Scientist: The target is a DUF2344 domain-containing protein from a bioreactor metagenome, possibly just one domain of it.

Target sequence: MSSEAEWFEVQLSEEMSPEEFLRRANMAMPRGMSVSGAFAAPENFGSLSAKLRAAGYLIDLAFTEAVSKEKLQSTLEEMLSGEIIINKRTKGGIKPVDMRPYILRVSVGQVEGDQAALHVLGKLQADGGLRVDAFIDALLERLDAHAAYEIHRTHMYFAEDGLLPHLPAE

Starting binder: VIIIAHLRIDPDEDDDDDDDIIEVDFYIGDSEIRIRYNLKTGQLVVRSRTPDGEHVYMVNDSLDR

The two are predicted to dock like this:
């Protein structure tokens, strides 16, 4: 899973400008990781983890055999009309879990040949969220299809505070 | 001071016979910062350790993880 939209919070023992933090953090970053923006948390900001609400994802699928946009759309509509049960491994055994409440929106993007894009908006909160991989695997099972896929977290949404992205009103 | 920062994770897909984890540990002054990202689950853990204590930030997209 790649991400263009991660946010994190860090406590430093000293005052430091956001610009200096970016410079020094990026000197340390391994290949494939970078810090692209920062601000100092204002008073009463609270916990960043407690502000988490949702994430947006782009899924790039490469099917072994082409699947039409219409087939994708109709299958998703059927899945989203009811429960989506997955088996969760627990210490007491395997338990069914309905993932439907964690799915806020799904749409089919561009479909070309054996390649397709999906856009998923899922719940993401401090106590858990949508497992996007499990959702895609359930879709592939419903389609009776096989695909390689890549998941990209494109958006992260927080409680409304004026500083971080928030879910738009519908 | 508390810094809120935006992070990008764009792994190189061609040479990833490695772990599902991308990780860094570095210092800014007396503060140690550890960033760990799970490339499979999207879990992020950021720990900052100062002389005064430890602060942990976490993102978990597992239903029970």
């Amino acid at each position: 899973m790649s991400s263009e939209a991660e946010w994190f919070e860090v406590q430093l023992s000293e005052e430091m400008s956001p610009e200096e933090f970016l410079r020094r953090a990026n000197m340390a970053m391994p290949r494939g990781m970078s810090v692209s923006g920062a601000f100092a948390a204002p008073e009463n900001f609270g916990s960043l983890s407690a502000k988490l609400r949702a994430a947006g994802y782009l899924i790039d699928l490469a099917f072994t055999e082409a699947v039409s946009k219409e087939k994708l759309q109709s299958t998703l509509e059927e899945m989203l009309s009811g429960e989506i049960i997955i088996n969760k491994r627990t210490k007491g055994g395997i338990k069914p879990v309905d993932m439907r409440p964690y799915i806020l929106r799904v749409s089919v993007g561009q479909v070309e040949g054996d390649q397709a894009a999906l856009h998923v908006l899922g719940k993401l909160q401090a106590d858990g969220g949508l497992r996007v991989d499990a959702f895609i695997d359930a879709l592939l099972e419903r389609l009776d299809a096989h695909a390689a896929y890549e998941i990209h977290r494109t958006h992260m949404y927080f409680a409304e505070d004026g500083l971080l992205p928030h879910l738009p009103a519908e | 001071v508390i810094i809120i920062a935006h992070l990008r994770i764009d792994p190189d897909e061609d040479d990833d016979d490695d772990d599902d984890i991308i990780e860094v540990d570095f210092y800014i002054g007396d503060s140690e910062i550890r960033i760990r990202y799970n490339l499979k689950t999207g879990q992020l853990v950021v720990r900052s350790r100062t002389p005064d204590g430890e602060h942990v930030y976490m993102v978990n997209d597992s239903l029970d993880r």

Colleague: All structures and binding outcomes here are computed predictions, not measurements.

Scientist: Binder Ile2 lies against target Gln11 and Ala41, Ile35 against target Phe8 and Met33. Binder Gly42 hydrogen-bonds to target Arg153, and Pro51 grazes target Ser13. Might the I2V+I35S+G42I+P51K variant bind more poorly?

Colleague: Yes, poorer binding is expected, so the start remains our baseline. Binder Val2 keeps its contacts and Ile42 adds packing, but Ser35 and Lys51 have no steady partners. Losing hydrophobic cover over target Phe8 and Met33 may contribute, though no swap is isolated.

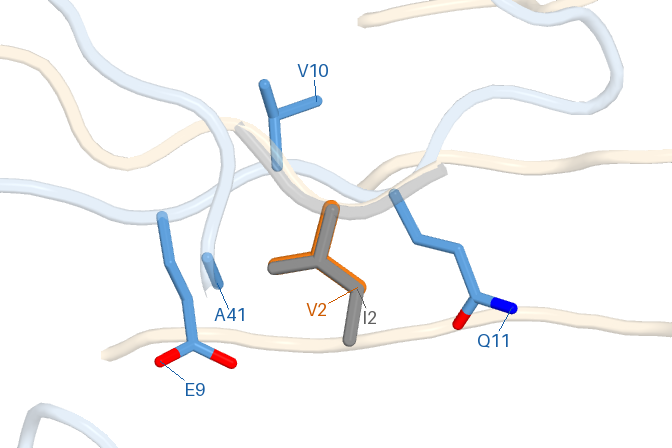
I2V beside target Gln11 and Ala41, with the old side chain gray, the new orange and target residues blue. Here and below, any dashes link polar atoms that lie close in one sampled model; the text counts only contacts that most of the models share.

Scientist: Binder loop residue Ser62 only brushes target Gly128 and Arg131. Before I order S62A, does it hurt binding?

Colleague: No, it's predicted to be essentially neutral, and isn't kept. Alanine touches target Gly129 and forms a backbone hydrogen bond with it, but a methyl group probably buries too little to matter.

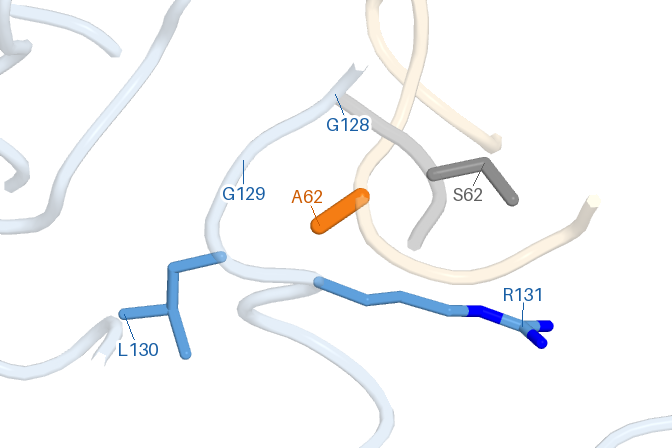
S62A near target Gly128, Gly129 and Arg131.

Scientist: In the binder's first strand, Ile4 nestles among target Trp7, Phe39, Phe45 and Leu48, while loop residue Asp12 salt-bridges target Arg31. Where does I4Y+D12S stand against the baseline?

Colleague: Behind it in predicted binding. Tyrosine hydrogen-bonds to target Gly46's backbone but leaves Trp7, and serine loses the salt bridge. Either a bulky ring in that hydrophobic patch or the missing charge could be responsible.

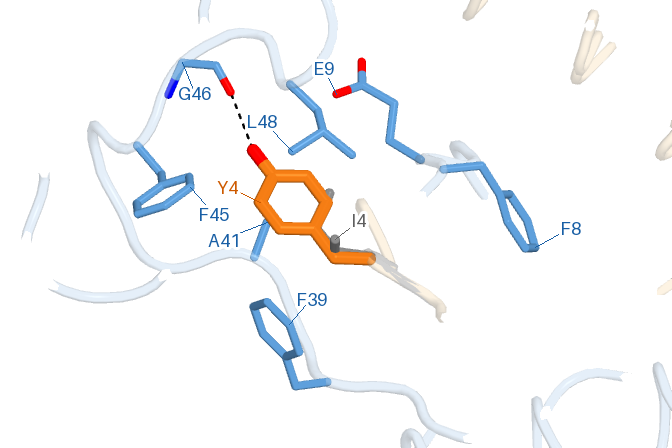
I4Y among target Phe39, Phe45, Gly46 and Leu48.

Scientist: Binder Tyr57, in the fifth strand, hydrogen-bonds to target Trp7's backbone and touches target Trp7 through Glu9, Leu48 and Ser49. What does Y57M do to the strength of the complex?

Colleague: Nothing notable is predicted, so tyrosine stays. Methionine retains only target Phe8 and Glu9, suggesting that a flexible hydrophobic chain suffices without the hydrogen bond.

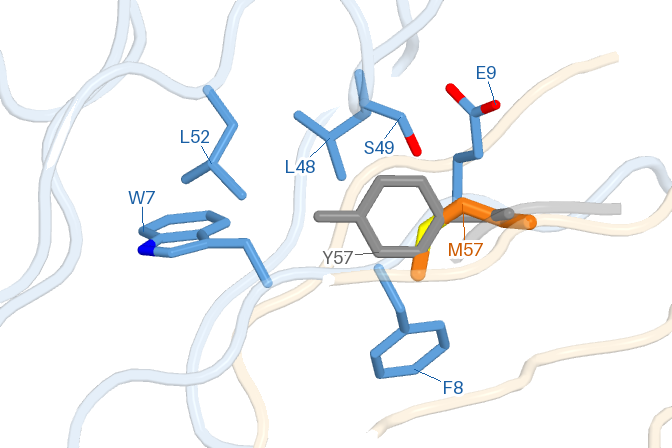
Y57M beside target Trp7, Phe8 and Glu9.

Scientist: Binder His6 hydrogen-bonds to target Glu4, Ser36 and Gly37, and neighboring Leu7 rests on target Glu6, Phe8 and Met33. Should we expect poorer binding from H6N+L7K?

Colleague: Yes, that's the prediction. Asparagine lacks the bond to target Glu4 here. Lysine keeps leucine's partners and adds target Val35, but a charge among hydrophobic side chains is probably costly.

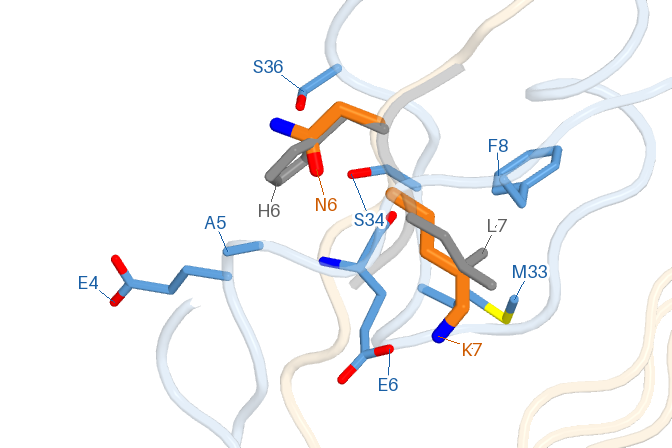
H6N+L7K near target Glu4, Phe8, Met33 and Ser36.

Scientist: Binder loop residue Asp61 salt-bridges target Arg153. If I combine its replacement with that histidine swap, does H6N+D61P hurt binding?

Colleague: No, it's computed to be about neutral, and the baseline stands. Asparagine hydrogen-bonds to the target backbone at Glu4 and Glu6, while proline gives up the salt bridge. A gain and a loss may be cancelling.

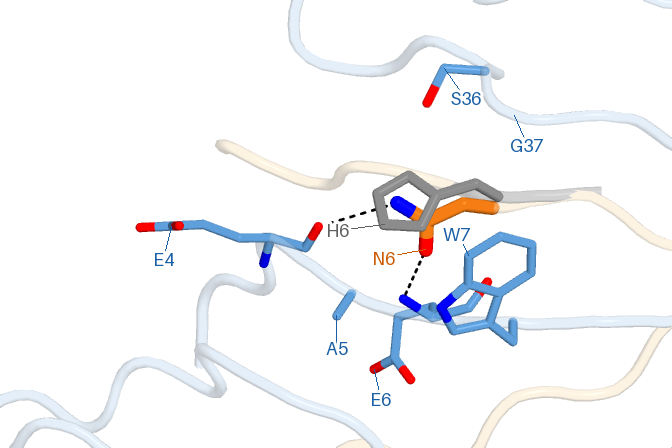
H6N beside target Glu4, Glu6 and Ser36.

Scientist: Binder Ala5 sits against target Phe8 and Ala38, Ile9 pairs with target Ser3's backbone, and Phe26 covers target Ala25, Ala28 and Met29. With the loosely engaged binder Ser62 also changed, where does A5S+I9E+F26Y+S62K stand?

Colleague: Behind the baseline, by prediction. The strand contacts persist, serine adds a hydrogen bond to target Gly37, and lysine skims target Asp133. Those contacts don't explain the drop, though burying more polar groups might.

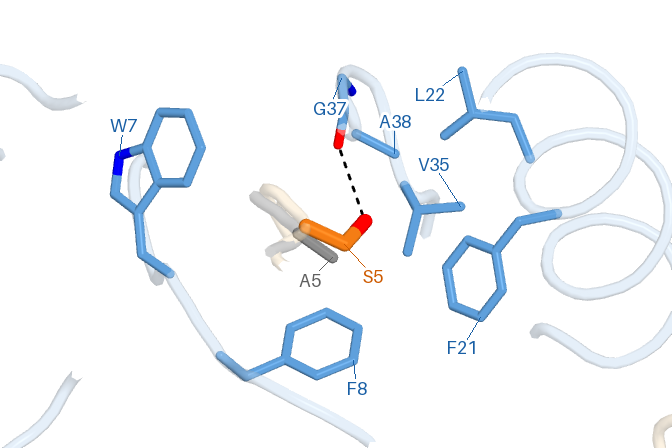
A5S among target Phe8, Phe21, Gly37 and Ala38.

Scientist: Binder Ile35 and Tyr57 both touch target Phe8. What does I35F+Y57I do to the complex?

Colleague: It's predicted to weaken it. Phenylalanine keeps target Phe8 but loses Met33, and isoleucine reaches only target Glu9. Branched isoleucine may lack the reach that methionine offers, though either swap could be at fault.

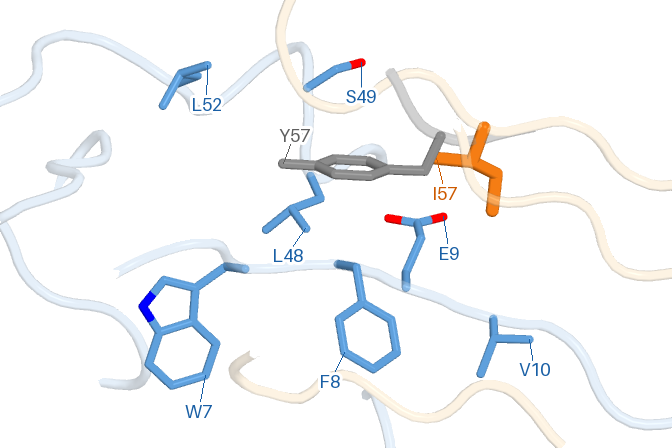
Y57I near target Trp7, Phe8 and Glu9.

Scientist: Binder Glu23, in the second strand, hardly meets target Pro30, and Ser62 is similarly marginal at target Gly128 and Arg131. Might E23F+S62Y bind more poorly?

Colleague: No, predicted binding is similar, and neither is carried forward. Phenylalanine finds no stable partner and tyrosine just brushes target Leu130 and Arg131, so presumably neither ring buries much surface.

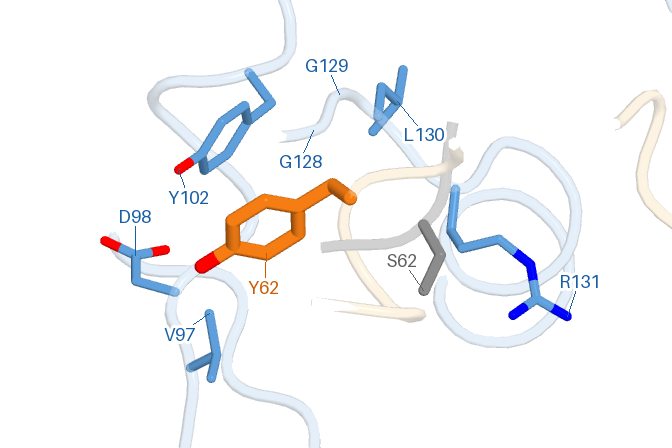
S62Y near target Gly128, Leu130 and Arg131.

Scientist: I4V+S62V trims binder Ile4, in the target's Trp7 and Phe39 patch, and replaces the same loop serine. Before it goes on the order sheet, does it hurt binding?

Colleague: No, it's predicted to help, and becomes the baseline. Binder Val4 keeps the aromatic contacts. Binder Val62 meets target Met1 and pairs backbones with target Val132, while binder Leu63 gains target Met1 and Asp133. Better seating of this loop may explain the gain, but the swaps aren't separated.

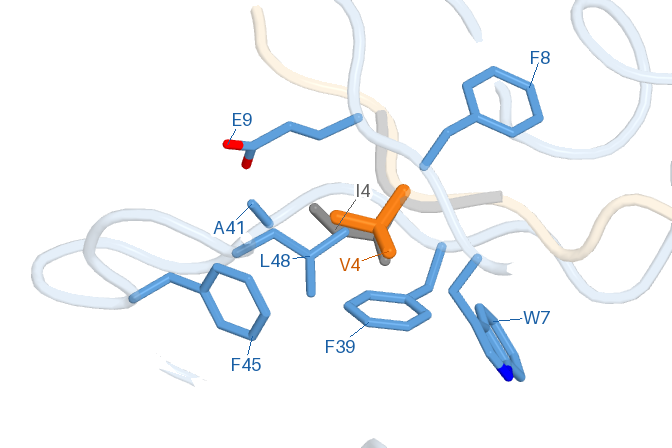
I4V among target Trp7, Phe39, Phe45 and Leu48.

Scientist: Binder His6 still hydrogen-bonds to target Glu4 and Ser36. Where does H6N alone stand against this baseline?

Colleague: Ahead in predicted binding, so it's kept. Asparagine holds target Glu4's backbone and adds that of Glu6, while still touching target Ala5 and Trp7. Its compact amide seems well placed for those backbone groups.

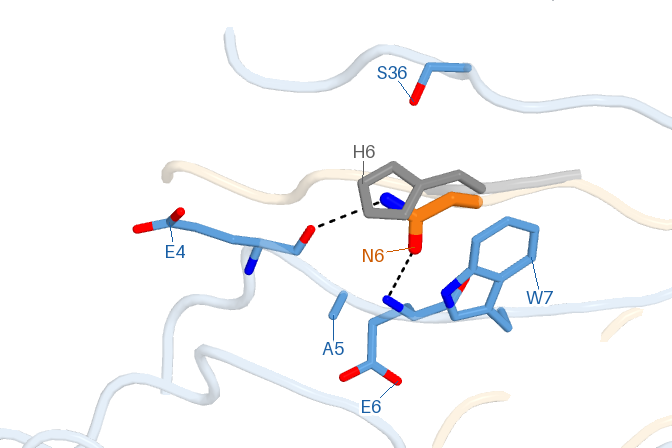
H6N beside target Glu4, Glu6 and Trp7.

Scientist: N6E+L7Y+D12E+Y57K replaces that asparagine, binder Leu7 and Tyr57 around target Phe8, and binder Asp12 opposite target Arg31. What happens to the strength of the complex?

Colleague: It's predicted to fall sharply. Binder Glu6 loses the amide's bonds to the target backbone, Glu12 loses the salt bridge, and Lys57 touches only target Glu9. Binder Tyr7 adds target Trp7 and Val35, possibly crowding the site. The damage may be shared.

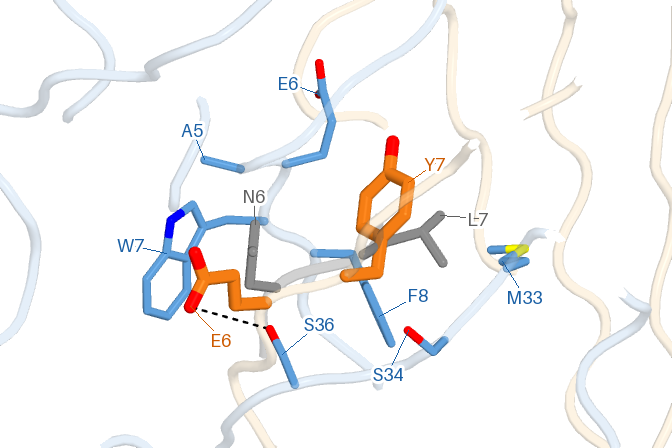
N6E+L7Y near target Glu6, Trp7, Phe8 and Met33.

Scientist: Binder Arg8 pairs backbones with target Ser34, and Gly42, in the binder's fourth strand, now only grazes target Met1 and Arg153. Might R8Q+G42P bind more poorly?

Colleague: Yes, far poorer binding is expected. Glutamine keeps the pairing and proline leans on target Arg153, but binder Asn6 and Tyr37 lose hydrogen bonds to target Glu4 and Met1, respectively. Proline may distort a backbone shape that glycine allows, though losing arginine could also matter.

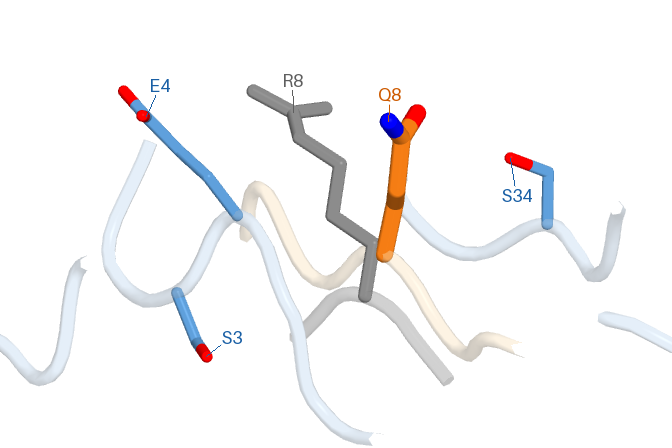
R8Q beside target Ser3, Glu4 and Ser34.

Scientist: Binder Asn6 holds the target backbone at Glu4 and Glu6. Before I order N6P, does it hurt?

Colleague: Yes, predicted binding suffers. Proline rests against target Ala5, Trp7 and Gly37 and keeps a backbone bond with target Ser36. However, it cannot donate hydrogen bonds, and losing asparagine's probably outweighs the packing.

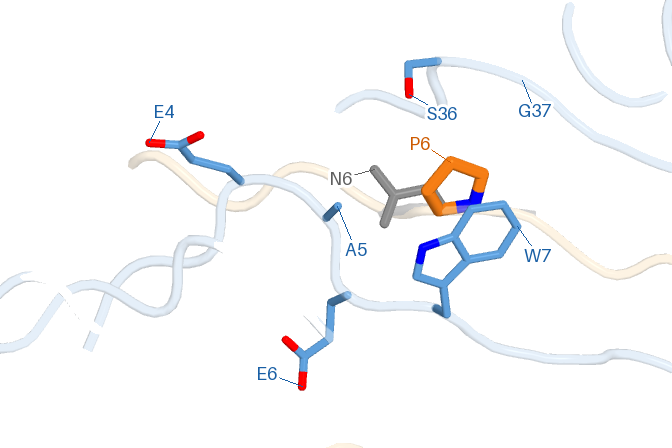
N6P among target Ala5, Trp7, Ser36 and Gly37.

Scientist: Binder Asp61 now engages target Arg131 through a salt bridge and a backbone hydrogen bond. Where does D61P alone stand?

Colleague: Behind the baseline in the predictions. Proline loses both and scarcely reaches the arginine, suggesting that aspartate anchors this loop. That fits the proposed cancellation in H6N+D61P, although the partner there is a different arginine.

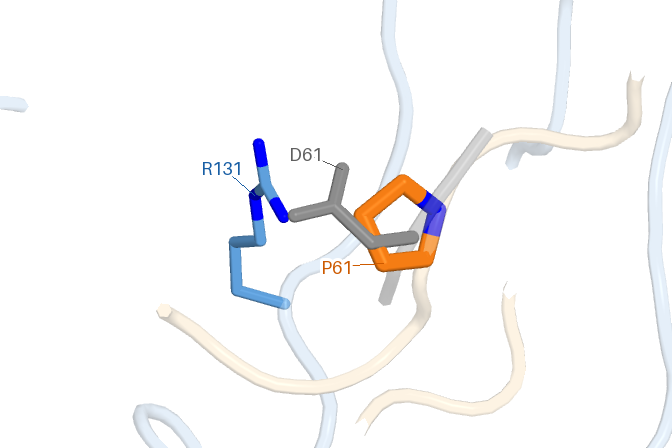
D61P beside target Arg131.

Scientist: Binder Val1 touches target Glu14 and Glu15, while binder Asp10, Ser31 and Asn60 hydrogen-bond to target Gly32, Ser13 and Ala126, respectively. What does V1M+D10A+S31T+N60P do to the complex?

Colleague: It's predicted to strengthen it, and all four are kept. Methionine reaches target Glu15, Met16 and Ala40, and proline trades the hydrogen bond for contact with target Leu124 and Gly128. Alanine and threonine preserve the old bonds, and binder Arg8 gains a salt bridge to target Glu4. Extra hydrophobic burial is plausible, but no single swap can take the credit.

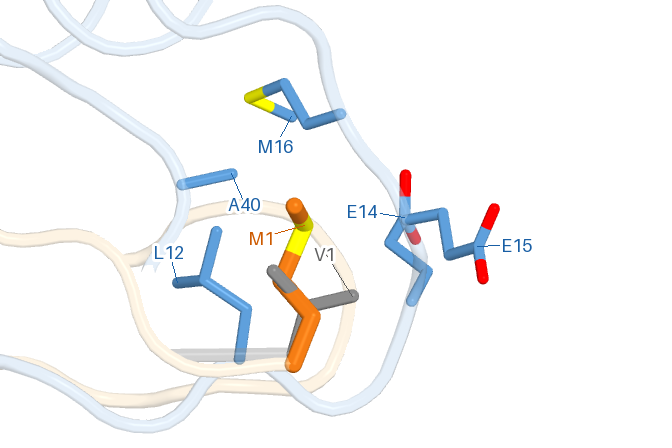
V1M near target Glu15, Met16 and Ala40.

Scientist: Which design comes out best overall?

Colleague: The one carrying V1M+I4V+H6N+D10A+S31T+N60P+S62V. It's predicted to bind far better than the start, with a confidently modelled interface.

Final binder: MIIVANLRIAPDEDDDDDDDIIEVDFYIGDTEIRIRYNLKTGQLVVRSRTPDGEHVYMVPDVLDR

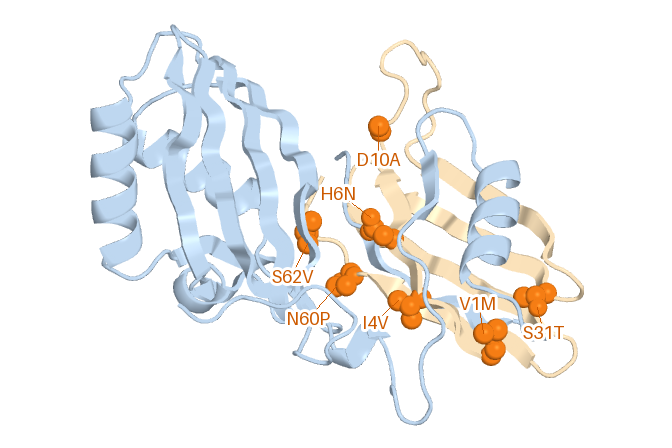
The whole final complex, with the target pale blue, the binder pale orange and side chains that differ from the start as orange spheres.

Scientist: So what does this target want from a binder?

Colleague: The predictions favor a first strand that pairs backbones with target strands on both sides. Along it, they favor methionine at binder position 1, a compact hydrophobic residue at 4, asparagine at 6 and leucine at 7, though only asparagine's benefit is isolated. Hydrophobic residues at binder positions 24, 26 and 28 cover the target's Phe21 to Met33 stretch, and tyrosine or methionine at 57 reaches target Phe8. In the binder's last loop, the favored combination is Pro60, Asp61 facing target Arg131, and Val62.

They disfavor proline at binder positions 6 and 61. Less certainly, because those swaps come in groups, they argue against proline at 42, tyrosine at 4 or 7, and polar or charged replacements around target Phe8 and Met33.